# Shaping a minibinder for a tRNA_anti-like protein

The target is a tRNA_anti-like protein from Alcaligenaceae, possibly one domain of a longer chain. Its binding site combines strands rich in polar and charged side chains with a greasy helical patch.

Target sequence: MKKIVFIAALSVGLAGCETMNSMTKGIDDAFASVNEAMGAGPIADTPAQICSEMRSNHARAVNKYSGKTVEVTGKLVAMEQNTLAEAMSGMNSKVWGSAKQFDVRVSSGPIVFSSLINRRTEQLNVFNMGDTVTIKGRIRTIGKGKSCTISLEENMSIKQQ

The starting minibinder, 65 residues long: SVPWTDELAAAFKRKSKEFLKRKGIEVESKELPDDPDPLDVLAVLTREEQADYEKLFNEFVAANQ

In silico complex, binder last:
């Protein structure tokens, strides 16, 4: 009878089931990980407001927005494996990159958000070009020019709306 | 595979800076060094620009075998 309590504790060791749930949780955990790593929640500024600042004074926009977390909804306009990024990661990374590098681009208002994310293909099977997606990530680079382009750190999360 | 030394990494960083200047592309962040890493460059390029950058990278690797 007392072994029943320890059998209930052993159900925590059903790694196979948790592994399948971990695939789904892996997407949600990546999203939560971006929140945790940044400490503060996403900024309230909209893509239109960010792009307006970028156009008005690029250096000021870099100072204001670099390192800030954004959470935006937009249209998936690219999600492709990038073998050049994989080659460069193998040369420049101290972490062995067994997963693939994906060039992910999301259009939201006047901004194209981009990231080179490291993911297994199975994690991305649910997405189609043109999907409405929500992305969350820390701003890494802010482009200069007529087009508003922002890159997010490689731990950017993405999920379907 | 190419033995990627600190010297080769620095040399390719200089090539990347020259590439950005020729293309008129600016990549800025408070958290980036003055010379952006090649992965940071790649992340902001269009597909056409990536093709040119890949050519630069491949030529650099071949020249430094």
């Amino acid at each position: 009878m007392k072994k029943i309590v320890f059998i209930a504790a052993l159900s925590v060791g059903l790694a196979g089931c948790e592994t399948m749930n971990s695939m789904t949780k892996g997407i949600d955990d990546a999203f939560a990980s971006v929140n945790e790593a940044m400490g503060a929640g996403p900024i309230a500024d909209t893509p239109a407001q960010i792009c307006s600042e970028m156009r008005s004074n690029h250096a000021r926009a870099v100072n204001k927005y670099s390192g800030k977390t954004v959470e935006v909804t937009g249209k998936l306009v690219a999600m492709e494996q990038n073998t050049l990024a994989e080659a460069m990661s193998g040369m420049n990374s101290k972490v062995w990159g067994s997963a693939k590098q994906f060039d992910v681009r999301v259009s939201s208002g006047p901004i194209v958000f981009s990231s080179l994310i490291n993911r297994r293909t199975e994690q991305l099977n649910v997405f189609n070009m043109g999907d409405t997606v929500t992305i969350k990530g820390r701003i890494r680079t802010i482009g200069k020019g007529k087009s508003c382009t922002i890159s997010l750190e490689e731990n950017m999360s993405i999920k379907q709306q | 595979s190419v033995p990627w030394t600190d010297e080769l990494a620095a040399a390719f960083k200089r090539k990347s800076k020259e590439f950005l200047k020729r293309k008129g592309i600016e990549v800025e962040s408070k958290e980036l060094p003055d010379d952006p890493d090649p992965l940071d460059v790649l992340a902001v390029l269009t597909r056409e620009e990536q093709a040119d950058y890949e050519k630069l990278f491949n030529e650099f690797v071949a020249a430094n075998q």

Every structure and outcome here is computed, with no binding measurement behind it. Each variant makes its swaps in the baseline, the best design so far. Residues belong to the binder unless marked as the target's.

## The binder's strand and adjoining loop

What does E26Q/K30R do in the strand and loop?

Prediction: The pair is disfavored by the calculation. E26 forms a salt bridge with the target's K144, which neutral glutamine cannot replace, and K30 rests against target N63 and S66. The variant has no reliable placement, so its contacts are unknown.

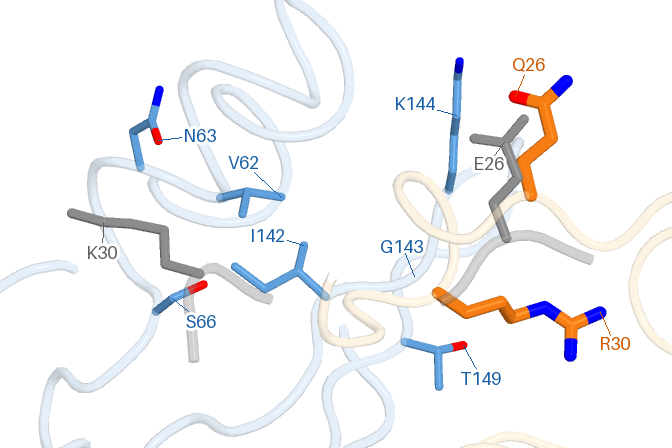
E26Q and K30R overlaid on the baseline pose, with old side chains gray, new ones orange, and target residues, including N63, S66 and K144, blue. Here and below, any dashes link polar atoms that lie close in one sampled model; some don't hold up in repeat predictions, and the text doesn't count them.

How does the loop take K30I/E31D/L32S?

Prediction: The calculation favors it, and it becomes the baseline. I30 trades lysine's packing for a backbone hydrogen bond with target R140. E31 sits near the target's like-charged E153, whereas D31 forms a salt bridge with target R140, plausibly exchanging repulsion for attraction. Position 32 makes little contact either way.

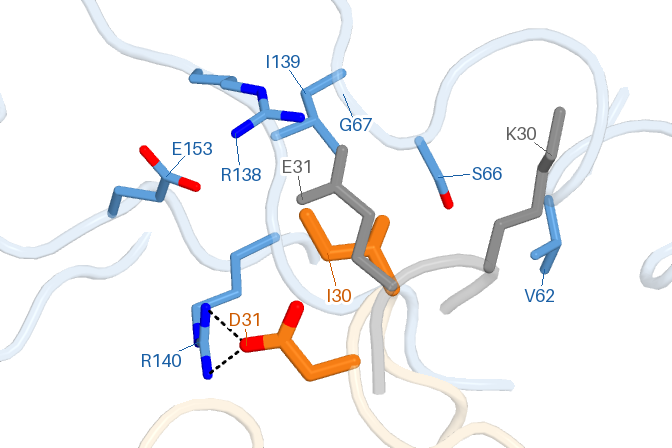
K30I and E31D beside target S66, R140 and E153.

## The second helix

What follows from L39F/D40N/A43Q in the second helix?

Prediction: These swaps are strongly disfavored. F39 keeps leucine's contacts with target A85, M88 and S89, but N40 reduces the salt bridge with target R140 to a hydrogen bond. Q43 reaches target S151 while losing alanine's backbone hydrogen bond to target R105. Those polar losses may outweigh the added packing.

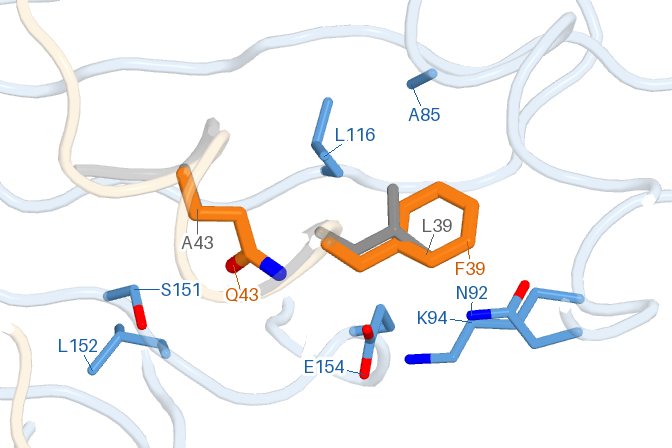
A43Q and L39F near target A85, L116 and S151.

And D40H/A43W/L45Q, extending into the next loop?

Prediction: A heavily deleterious result is expected, with no dependable pose. Histidine removes the negative charge facing target R140. The A43 and L45 backbones both bond to target R105 in the baseline, a close approach that tryptophan might obstruct.

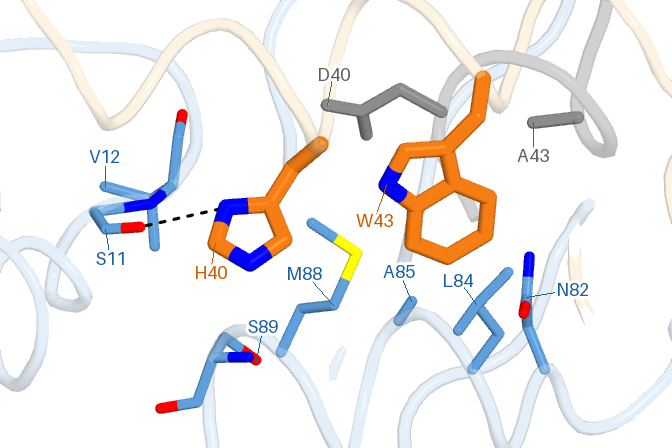
D40H and A43W with target N82, L84 and M88.

How does L39F/L45A/R47V fare, spanning the second and third helices?

Prediction: The calculation strongly disfavors it and cannot place it with confidence. Valine cannot reproduce R47's salt bridge with target E80. That may matter, though L39's packing and L45's backbone bond could also be disturbed.

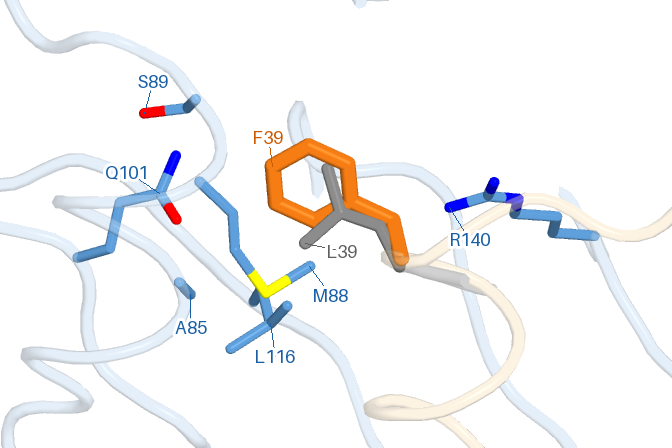
L39F near target A85, M88 and S89.

## The strand and the third helix

What happens with V27Y/S29E/I30D along the strand and loop?

Prediction: It is sharply disfavored, and the binder shifts. Y27 lies against target T141, while E29 leaves that residue to bond with target H58 and K144. Backbone bonds from positions 26 and 30 to target K144 and R140 disappear, suggesting that the new side-chain contacts cannot replace strand pairing.

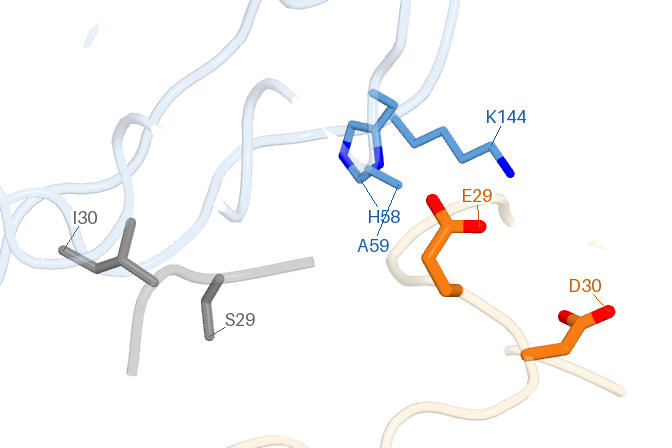
I30D and S29E near target H58, A59 and K144, with the old binder overlaid on the new pose.

What about I30Y/Y53F, in the loop and third helix?

Prediction: This pair is predicted to be highly deleterious. Y30 keeps the backbone bond to target R140 and adds packing against target S66 and G67. F53 meets target M88 as tyrosine does. These contacts leave the loss unexplained.

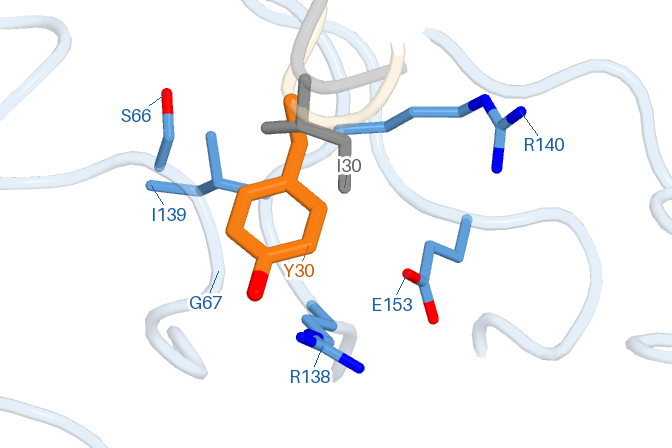
I30Y beside target S66, G67 and R140.

Where does E26W/F57V lead?

Prediction: The variant is strongly disfavored and lacks a trustworthy pose. Tryptophan removes the charge paired with target K144. Valine, much smaller than F57, probably covers less of the target's L84, A87 and M88.

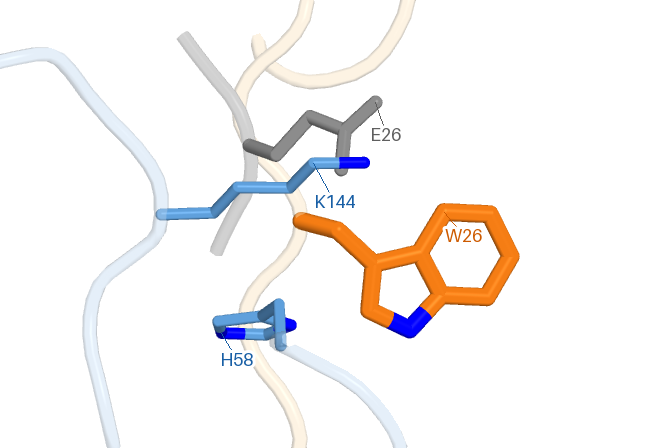
E26W with target H58 and K144.

How do the acidic swaps E26D/I30D/R47E play out?

Prediction: Together they are markedly deleterious in the calculation, leaving the binding mode uncertain. D26 shortens the reach toward target K144, D30 puts a charge at a strand-pairing position, and E47 would face the target's E80 with a like charge. Any of these could contribute.

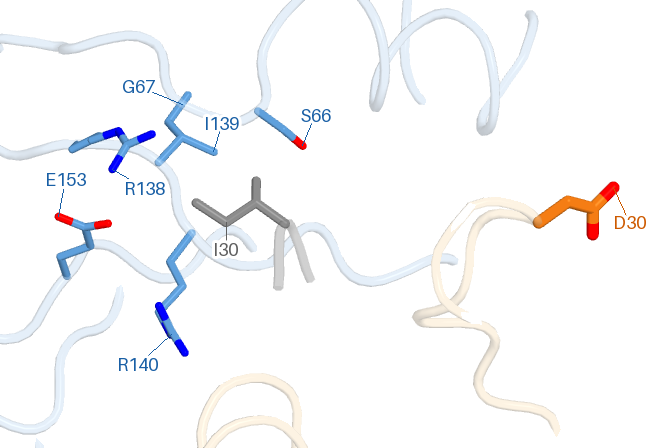
I30D overlaid on the baseline pose near target R138, R140 and E153.

What comes of the conservative set V27I/K55R/F57Y?

Prediction: It is predicted to be beneficial and becomes the baseline. I27 settles against target T141, which valine only grazes. Y57 retains the ring's contacts with target L84, A87 and M88, and position 55 stays without a steady partner. Elsewhere, W4 and F12 meet target M91, and D37 hydrogen-bonds to target N92. No single swap can claim the gain.

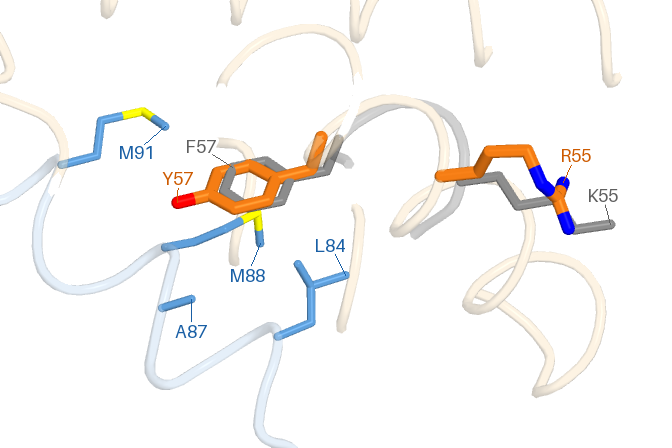
F57Y and K55R with target L84, A87, M88 and M91.

## Around the helical contacts and back to the strand

What is the effect of V44T/Q50L in the second and third helices?

Prediction: The calculation weighs heavily against it and finds no secure pose. Leucine cannot make Q50's hydrogen bonds to target N82 and D103. Threonine adds a hydroxyl where V44 nestles against target T141 and T149.

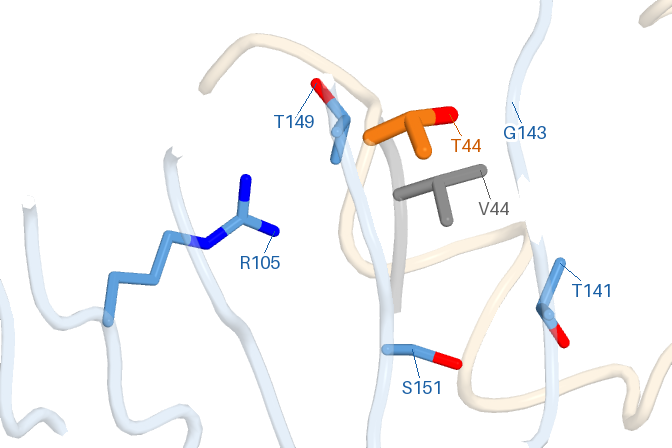
V44T overlaid on the baseline pose near target T141, T149 and S151.

And W4M/L42T, in the opening loop and second helix?

Prediction: These swaps are strongly disfavored, with no reliable placement. In the baseline, W4 covers target G90 and M91, and L42 contacts target L84, A85, M88 and L116. Smaller side chains may leave this greasy surface poorly covered.

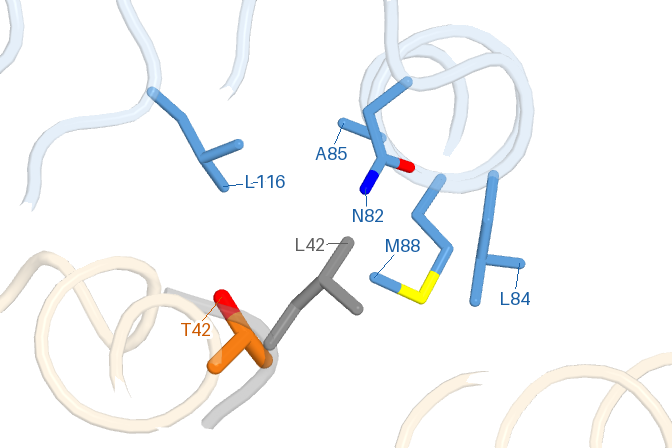
L42T overlaid on the baseline pose near target L84, A85, M88 and L116.

How does the strand respond to I27V/E28Y?

Prediction: The pair is favored and carried forward as the baseline. Restoring V27 loosens contact with target T141. Y28 keeps glutamate's backbone bond to target I142 and its packing against target H58 and V62, a surface that may suit a ring better.

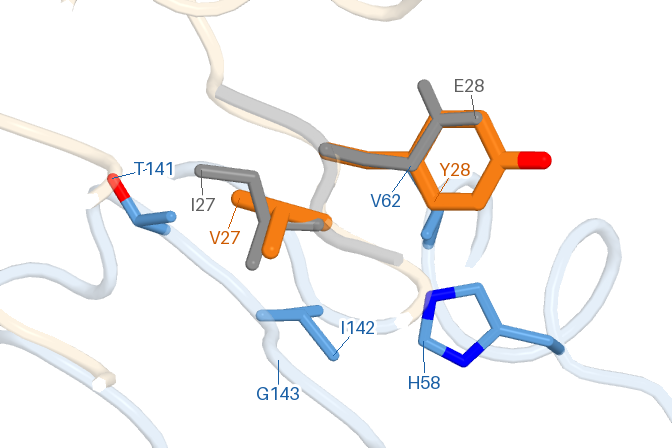
E28Y and I27V beside target H58, V62, T141 and I142.

## Against the target's sheet

What does L39S/A43L/R47P do to the helices?

Prediction: A large deleterious effect is predicted. S39 gives up most of leucine's packing, and P47 loses the salt bridge to target E80. L43 touches more of the sheet, including target S115 and S151, but drops the backbone bond to target R105, which L42 picks up.

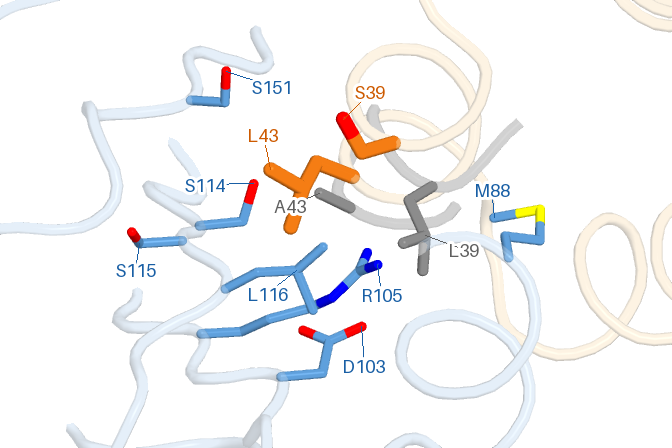
A43L and L39S near target M88, R105, S114 and L116.

How about A43Q/V44Q/Y57S?

Prediction: The calculation disfavors it. Q44 exchanges part of valine's packing for hydrogen bonds to target T141, G143 and T149. However, Q43 loses its backbone bond to target R105, and S57 only brushes target M88. The new bonds apparently fall short of compensating.

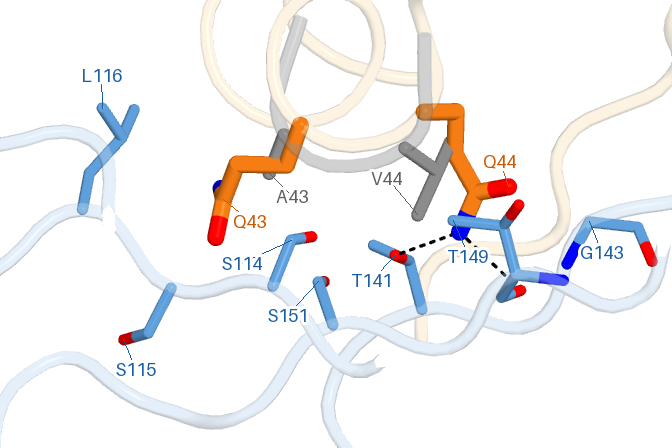
V44Q and A43Q with target S114, L116, T141 and T149.

## Along the paired strands

What results from Y28E/I30K?

Prediction: It is strongly disfavored. E28 hydrogen-bonds to target H58 but loses contact with target V62, and K30 merely skims target S66. Both positions lose their backbone bonds, to target I142 and R140, so weakened strand pairing is a likely cause.

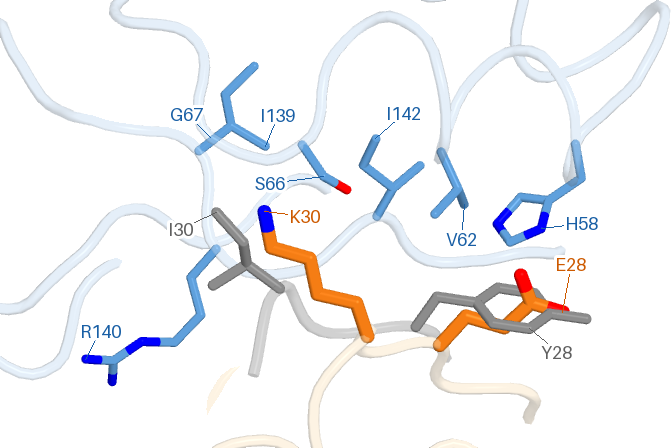
Y28E and I30K beside target H58, V62, R140 and I142.

Where does I30E/R47P leave the design?

Prediction: The combination is predicted to be deleterious. E30 keeps the backbone bond to target R140 and gains a salt bridge with target R138, but sits near the target's acidic E153. That repulsion, or P47's lost bridge to target E80, may offset the gain.

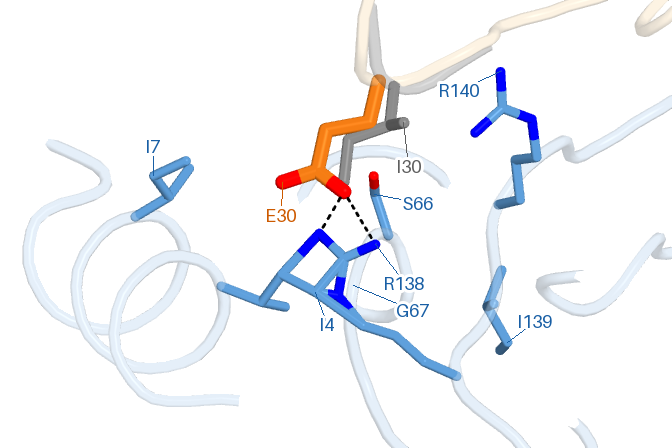
I30E near target R138, I139 and R140.

What does V27N/R47F bring?

Prediction: The calculation strongly disfavors it. N27 lies closer against target T141, and F47 touches target E80 without arginine's charge. The binder shifts, and positions 26, 28 and 30 all lose their backbone bonds, which probably explains much of the drop.

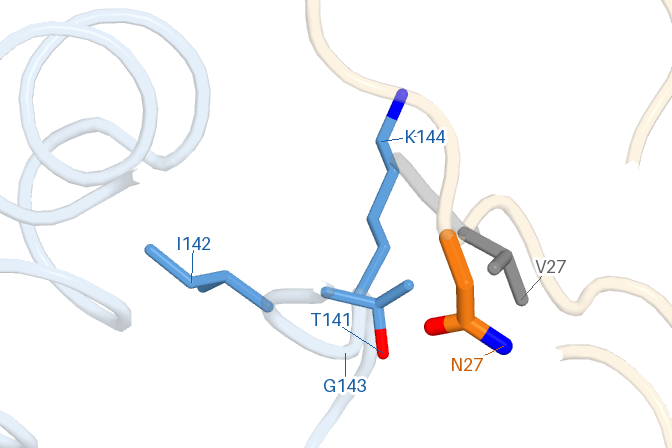
V27N beside target T141, I142, G143 and K144.

## What this target wants

The best design carries E28Y/K30I/E31D/L32S/K55R/F57Y. The calculation favors it over the start by a wide margin and models its interface confidently.

Final sequence: SVPWTDELAAAFKRKSKEFLKRKGIEVYSIDSPDDPDPLDVLAVLTREEQADYERLYNEFVAANQ

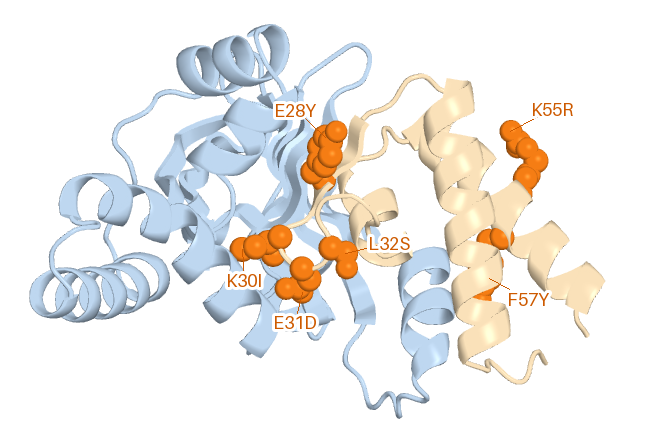
The final complex, with the target pale blue, the binder pale orange, and side chains that differ from the start as orange spheres.

The predictions favor backbone pairing from binder positions 26, 28 and 30 to target K144, I142 and R140. The preferred combination has glutamate at 26, tyrosine at 28 and isoleucine at 30.

They also favor matched polar partners: acidic D31 and D40 for target R140, basic R47 for target E80, and the Q50 amide for target N82 and D103. Compact A43 and V44 fit against the sheet, with the A43 and L45 backbones bonding to target R105. The target's greasy patch from L84 to M91 is best covered by leucines at 39 and 42 and aromatic rings at 4, 12, 53 and 57.

Disfavored variants include those that enlarge A43, remove the charge at 26, 40 or 47, shrink the side chains on the greasy patch, or gain side-chain contacts at the cost of strand pairing. Because every variant combines swaps, these preferences are inferred from patterns, and no swap's individual effect is established.